Engineer: The target is bacterial signal peptidase I, possibly one domain of it: MQIETGNAGKLDTNGTGWFLGFSEWTRSGEDGAGSLRYMPVDCRSHGLCMKWMVHPAGDPRGIDKPVSEGRTMSILIGSGRFRIVFSESKDFPPEATREIVLSDSGDFATWGEGIYHRYAVDAGCTVLTLRWIPDER

The starting nanobody, numbered sequentially like the target, is: EVQLVESGGGLVQPGRSLTLSCAASGFTISDNVMGWYRQAPGKQRELVAAIYGENIYYADSVKGRFTISRDNAKNSIYLQMNSLRPEDTALYYCAAVDVPTLLGYWGQGTQVTVSS

Here is the predicted structure of the unmutated complex.
């Protein structure tokens, strides 16, 4: 199960701040170094959508989510504590479940389709979520 | 062993009311997420209402008609369903999420049928 995490403010973007791109313009605007870590070299995408969600502590909306379509990235805006669990099984067996905690501003998790997730909000936070569908090659 | 047991389903006429109950055992509801889901034939299961501490959620389709409540002393949650409509017909499930582990539990469901 491929769940990638990091912090957008700590990625090596060669000073540009670009860490994710969806078009040739954003990929070619800089020298193309590893600053776009989560964008495959020749990947194009469609269906970009973004969600800005303010979560109170204990937000109950995180139970029983549908399986993800395409690729998803959730980024914590400001501090808080947003716990996400991931599994390839809808039953979340302990041996096949991974927990990720987002707590510092810029903390992110990104994952592909076919992965189930749930979340709990231990301390109130804002999460920006992007979802896109990589084009087939 | 965690068990969630729903009750209170039945056949009712449109415009009438029902109260669903869910009793939990092996699991303390007061510090965890509790919710009601429903699944109509041929449709995906959908969240109807949920409660965690003072936070309450309702699906848009039931706002103003349904009320979730919790009784910690009885370790139970309830769903008061008013002004029932035929489209509320579904198998209603109690669900719980243990907040420390995020493990989820499901009841077996109780049928609600709204028909003339």
């Amino acid at each position: 199960m491929q769940i990638e995490t990091g912090n957008a403010g700590k990625l090596d973007t060669n000073g540009t701040g670009w860490f994710l791109g969806f078009s040739e313009w954003t990929r070619s605007g800089e020298d193309g170094a590893g600053s776009l870590r989560y964008m495959p070299v020749d990947c194009r995408s469609h269906g970009l959508c973004m969600k800005w969600m303010v979560h109170p502590a204990g937000d109950p909306r995180g139970i029983d989510k549908p399986v993800s379509e395409g690729r998803t990235m959730s980024i914590l805006i400001g501090s808080g504590r947003f716990r996400i669990v991931f599994s390839e099984s809808k039953d979340f067996p302990p041996e096949a479940t991974r927990e990720i905690v987002l707590s510092d501003s810029g903390d992110f998790a990104t994952w592909g389709e076919g992965i189930y997730h749930r979340y709990a909000v231990d301390a109130g936070c804002t999460v920006l979520t992007l979802r896109w569908i990589p084009d087939e090659r | 062993e965690v068990q969630l047991v729903e009750s209170g389903g039945g056949l009712v006429q449109p415009g009438r009311s029902l109260t669903l109950s869910c009793a939990a055992s092996g699991f303390t509801i007061s510090d965890n997420v509790m919710g009601w889901y429903r699944q109509a034939p041929g449709k995906q299961r959908e969240l109807v209402a949920a409660i965690y501490g003072e936070n309450i959620y309702y699906a848009d389709s039931v706002k103003g008609r349904f009320t979730i409540s919790r009784d910690n002393a009885k370790n139970s949650i309830y769903l008061q369903m008013n002004s029932l409509r035929p489209e509320d017909t579904a198998l209603y499930y109690c669900a719980a999420v243990d907040v420390p582990t995020l493990l989820g539990y499901w009841g077996q469901g109780t049928q609600v049928t709204v028909s003339s």

Every structure and binding outcome here is computed rather than measured.

The first candidate swaps valine 33 to phenylalanine and leucine 102 to tyrosine. CDR1's Val33 rests on target Pro60 and Ile63. CDR3's Leu102 lies against target Arg83, Val85, Tyr119 and Ala120, with a backbone hydrogen bond to Arg118. Does this pair damage the interface?

Analyst: Yes, predicted binding suffers, and no reliable pose emerges. Either ring might crowd its site, but the pair can't show which matters.

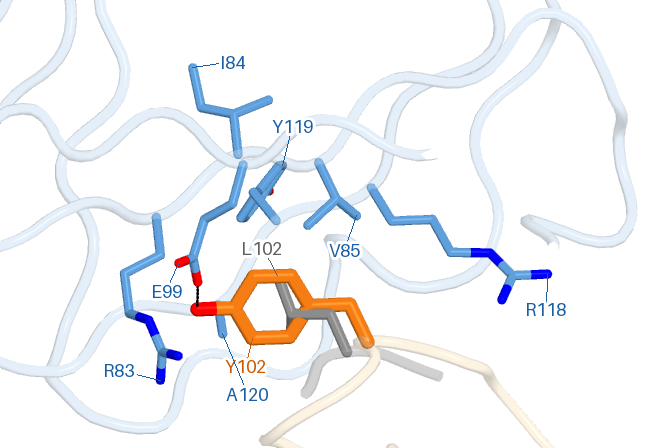
Leucine 102 to tyrosine, old side chain gray and new orange, with target residues including Arg83, Val85 and Tyr119 in blue. Here and below, any dashes link polar atoms that lie close in one sampled model; the text goes by what most predictions agree on, which may be fewer bonds.

Engineer: I only have budget for improvements. Does tyrosine 57 to asparagine with proline 100 to threonine qualify? CDR2's Tyr57 leans on target Arg61, and CDR3's Pro100 makes a backbone hydrogen bond to target Arg83.

Analyst: It doesn't; computed binding goes down, and the placement is uncertain. Losing the aromatic ring or proline's rigidity could be responsible.

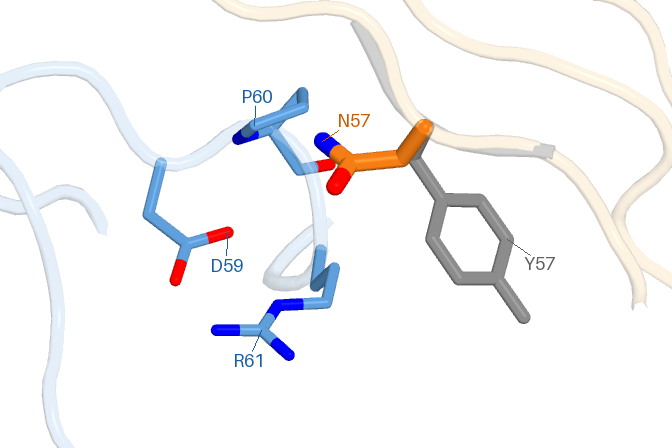
Tyrosine 57 to asparagine, overlaid on the earlier pose beside target Pro60 and Arg61.

Engineer: CDR2's Asn55 hydrogen-bonds to the backbone of target Ala57, while CDR3's Gly104 grazes target Arg118. What are asparagine 55 to glycine and glycine 104 to lysine likely to do to binding?

Analyst: They're predicted to diminish it, leaving no dependable pose. A lost hydrogen bond or a positive charge near that arginine might contribute.

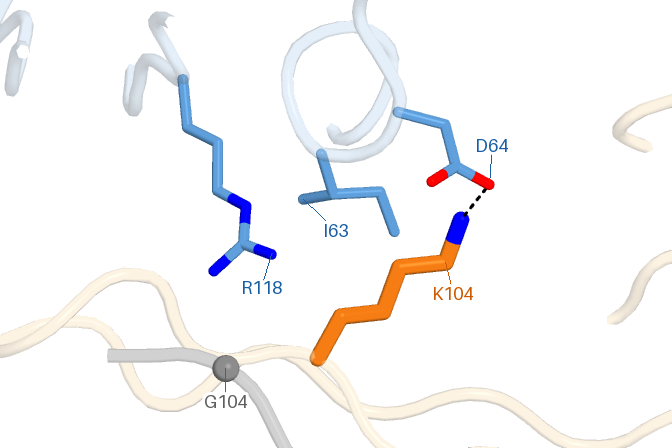
Glycine 104 to lysine near target Ile63, Asp64 and Arg118.

Engineer: At that same spot by target Arg118, does binding get worse or better with glycine 104 to phenylalanine?

Analyst: Neither, by prediction. The ring meets target Ile63, Asp64 and Arg118, but binder Leu102 loses contact with target Arg83. Gain and loss may cancel, and the start remains the working design.

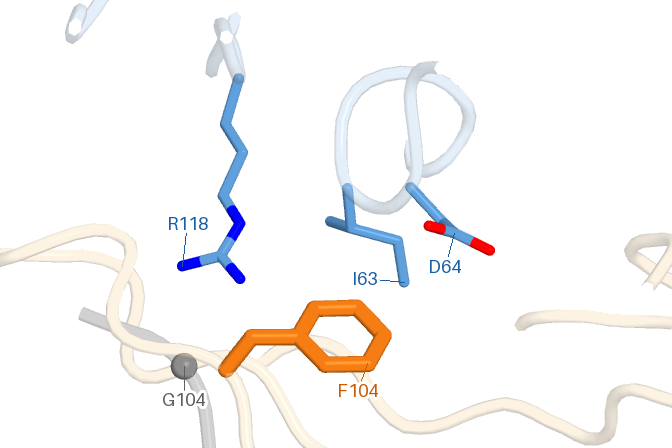
Glycine 104 to phenylalanine near target Ile63, Asp64 and Arg118.

Engineer: Does leucine 102 to asparagine, where the leucine covers target Val85 and its strand neighbours, damage the interface?

Analyst: Yes, binding is expected to suffer. There's no trustworthy pose, but a polar amide probably replaces leucine's hydrophobic contacts poorly.

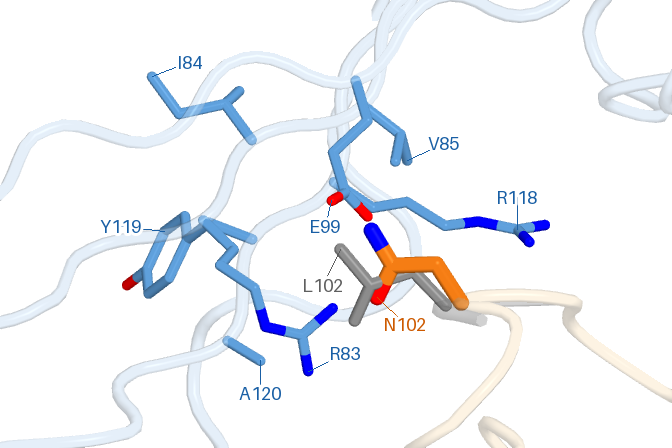
Leucine 102 to asparagine, overlaid on the earlier pose by target Arg83, Val85 and Tyr119.

Engineer: Does leucine 102 to tyrosine alone, on that same patch, qualify as an improvement?

Analyst: It doesn't; predicted binding drops even with binder Val33 intact. The pose is unresolved, though the patch may prefer a smaller, wholly nonpolar side chain.

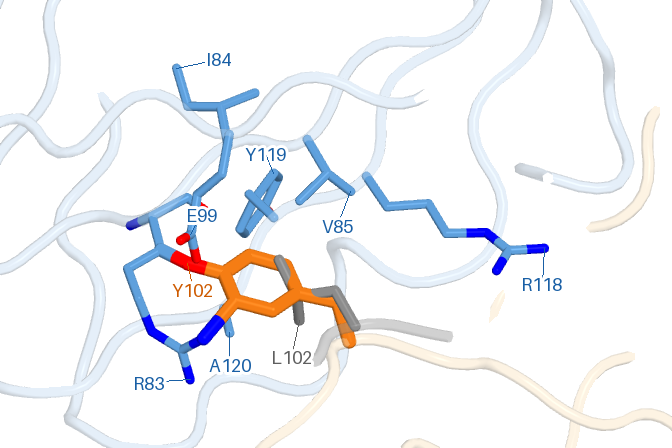
Leucine 102 to tyrosine among target Arg83, Val85, Tyr119 and Ala120.

Engineer: What's asparagine 55 to tyrosine likely to do, given the asparagine's hydrogen bond to target Ala57?

Analyst: Likely nothing to computed binding, so the working design stands. The pose is too uncertain for contacts to explain why.

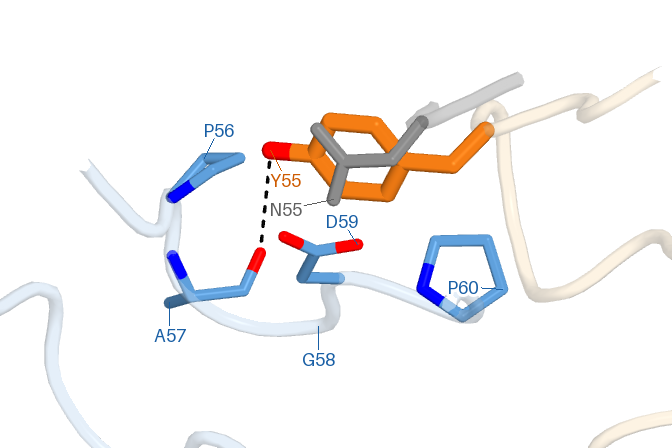
Asparagine 55 to tyrosine beside the target loop from Pro56 to Pro60.

Engineer: CDR1's Asn32 has no consistent target contact, and CDR3's Leu103 only brushes target Phe92 and Arg118. Is binding worse or better with asparagine 32 to tyrosine plus leucine 103 to glutamate?

Analyst: Far better, the predictions say, and both swaps enter the working design. Binder Tyr32 still has no regular partner, and Glu103 just skims target Arg118. A polar residue may suit that edge, but the contacts don't explain the gain, and neither swap can be credited alone.

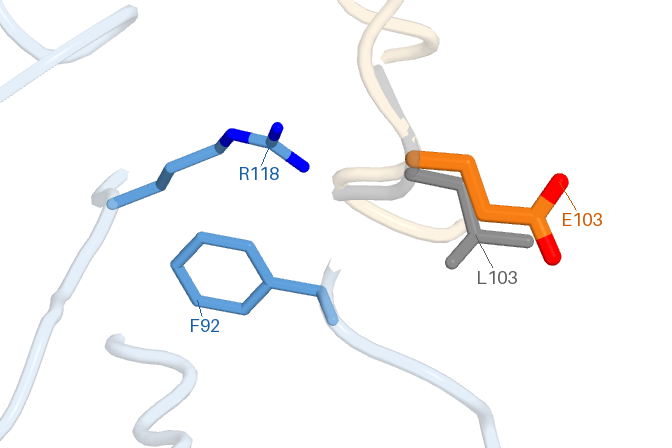
Leucine 103 to glutamate near target Phe92 and Arg118.

Engineer: Binder Leu102 still sits on target Arg83, Val85, Tyr119 and Ala120. Does leucine 102 to glutamate damage the interface?

Analyst: Yes, modelled binding suffers badly, with no convincing pose. Despite the nearby arginines, putting a charge against this patch's nonpolar groups is probably costly.

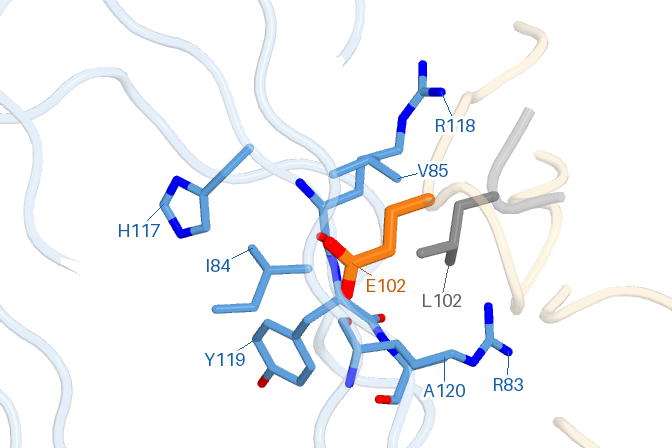
Leucine 102 to glutamate, overlaid on the earlier pose by target Arg83, Val85 and Arg118.

Engineer: Binder Asn55 now hydrogen-bonds to the backbone of target Ala57 and Gly58 and nestles against Gly58 and Pro60. Binder Pro100 keeps its bond to target Arg83. Does asparagine 55 to isoleucine with proline 100 to glutamate merit my budget?

Analyst: It doesn't; predicted binding falls sharply, and the pose is unclear. Isoleucine's side chain can't make those hydrogen bonds, and replacing proline may loosen CDR3. Either could matter.

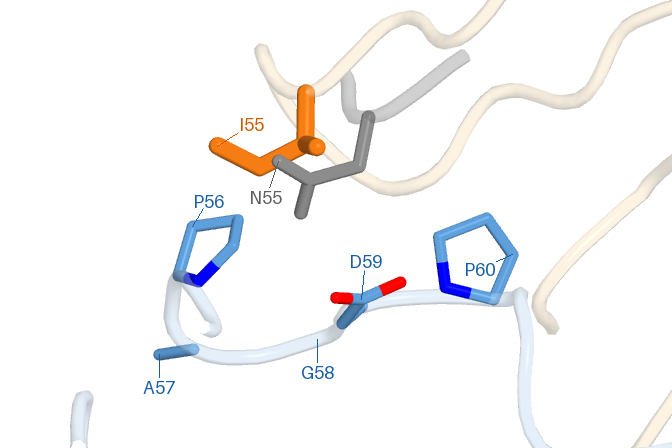
Asparagine 55 to isoleucine beside target Ala57, Gly58 and Pro60.

Engineer: CDR1's Met34 hardly reaches target Ile63, while binder Pro100 holds target Arg83. What should methionine 34 to valine with proline 100 to glycine do to binding?

Analyst: They're expected to diminish it. Both contacts survive, but binder Asn55 no longer packs against target Gly58. A floppier CDR3 or altered packing inside the nanobody might be the cause.

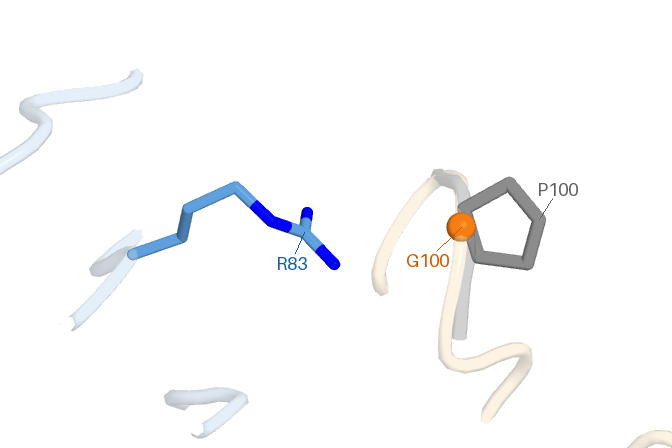
Proline 100 to glycine beside target Arg83.

Engineer: Binder Gly104 is in faint contact with target Arg118. Does glycine 104 to serine make binding worse or better?

Analyst: Far worse in the prediction, with no reliable pose to explain it. Size alone seems an unlikely reason, since the starting design tolerates phenylalanine here.

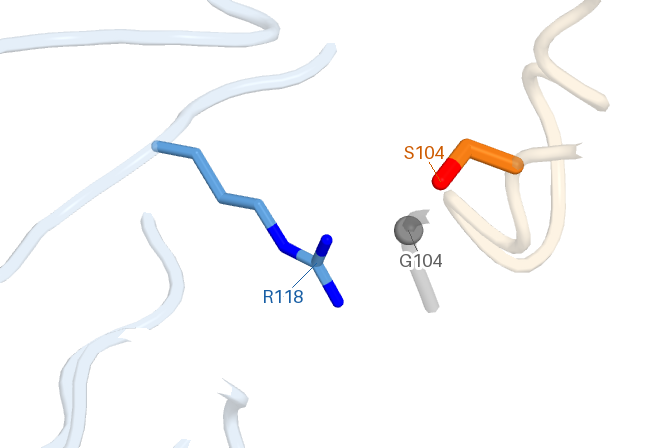
Glycine 104 to serine beside target Arg118.

Engineer: CDR3's Val97 presses on target Ile63. Does valine 97 to methionine damage the interface?

Analyst: No, it's predicted to benefit binding greatly, and it joins the working design. Met97 keeps target Ile63 and reaches Arg118. Binder Ala95 also gains contact with target Ile63, and binder Leu102 with target Ile84. The longer, flexible side chain plausibly bridges the target's loop and strand, seating CDR3 more snugly.

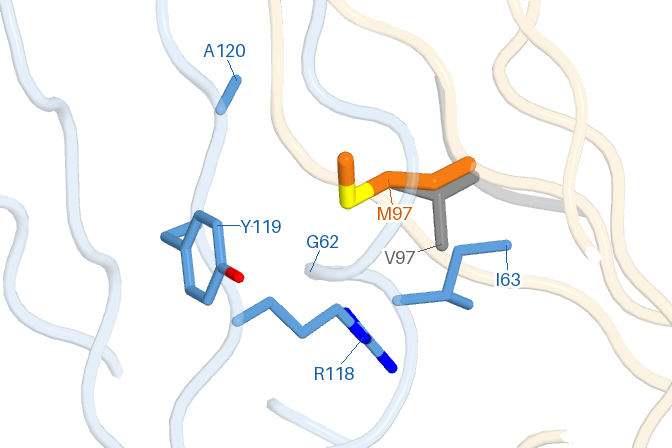
Valine 97 to methionine with target Ile63, Arg118 and Tyr119.

Engineer: With target Ile84 added to the leucine's patch, does leucine 102 to glutamate qualify as an improvement?

Analyst: It doesn't; computed binding again goes down steeply, without a credible pose. The patch apparently still needs a hydrophobic partner.

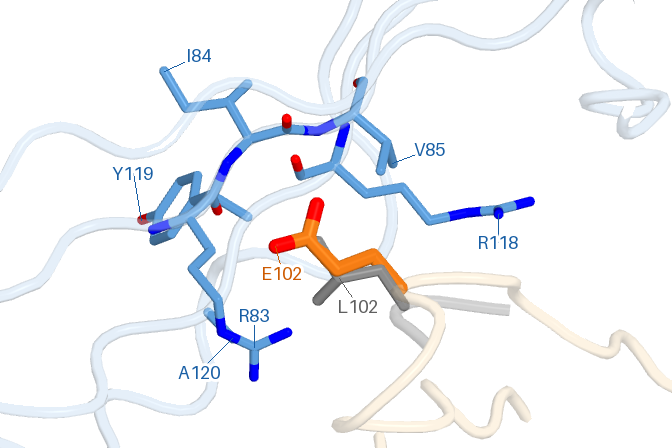
Leucine 102 to glutamate, overlaid on the earlier pose by target Ile84, Val85 and Tyr119.

Engineer: What's tyrosine 57 to phenylalanine likely to do, where the tyrosine lies along target Arg61?

Analyst: Likely nothing to predicted binding. Phenylalanine keeps that contact, suggesting the hydroxyl is dispensable. The working design retains tyrosine.

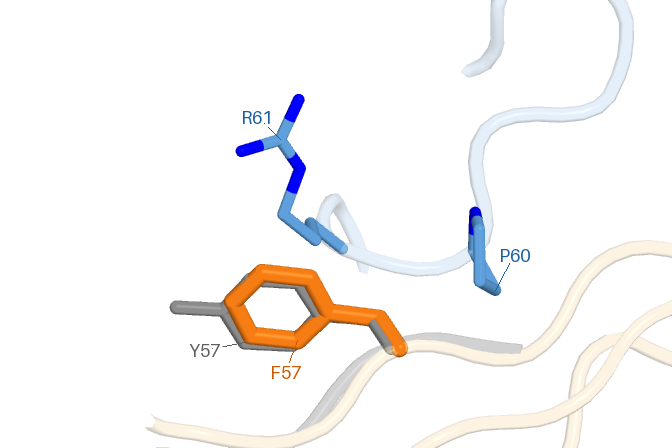
Tyrosine 57 to phenylalanine beside target Pro60 and Arg61.

Engineer: Binder Glu103 lightly touches target Arg118. Is binding worse or better with glutamate 103 to asparagine?

Analyst: Most likely neither, as modelled, so glutamate stays. Asparagine makes the same glancing contact, which argues against any need for a negative charge here.

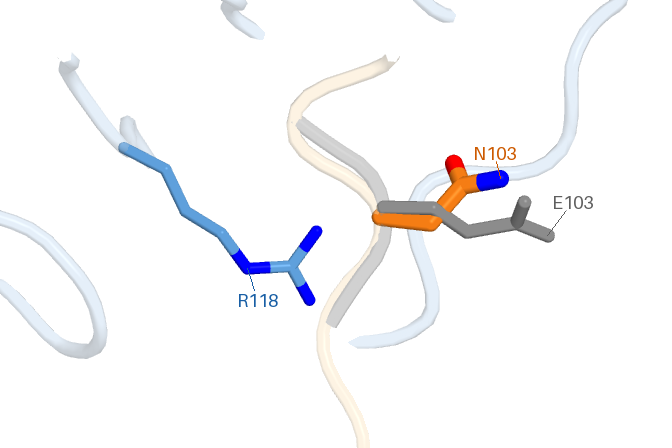
Glutamate 103 to asparagine beside target Arg118.

Engineer: Which design is best overall?

Analyst: The one combining asparagine 32 to tyrosine, valine 97 to methionine and leucine 103 to glutamate, predicted to bind far better than the start and with a confidently modelled interface: EVQLVESGGGLVQPGRSLTLSCAASGFTISDYVMGWYRQAPGKQRELVAAIYGENIYYADSVKGRFTISRDNAKNSIYLQMNSLRPEDTALYYCAAMDVPTLEGYWGQGTQVTVSS

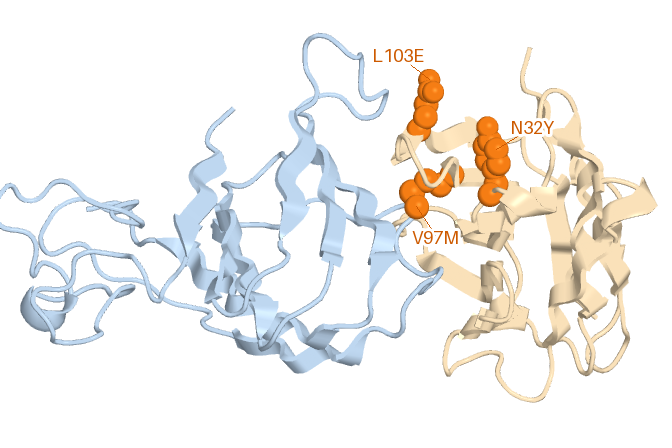
The whole final complex, target pale blue and binder pale orange, with side chains that differ from the start as orange spheres.

Engineer: What does this target want from a binder?

Analyst: The predictions favor nonpolar CDR3 side chains at two places: leucine at 102 on the target's strands around Val85 and Tyr119, and methionine at 97 spanning target Ile63 and Arg118. Backbone hydrogen bonds tie binder Val99 and Pro100 to target Arg83, and binder Leu102 to target Arg118.

Along the target's Ala57 to Asp64 loop, the favored design offers small nonpolar residues at 33, 50 and 95, rings at 37, 52, 57 and 106, and a hydrogen-bonding asparagine at 55, though the start tolerates tyrosine there. Framework Arg45 adds a salt bridge to target Asp64. Binder position 103 accepts glutamate or asparagine.

The predictions disfavor polar, charged or bulky replacements at 102 and serine at 104. They also lean toward keeping binder Pro100, although that evidence comes only from paired swaps.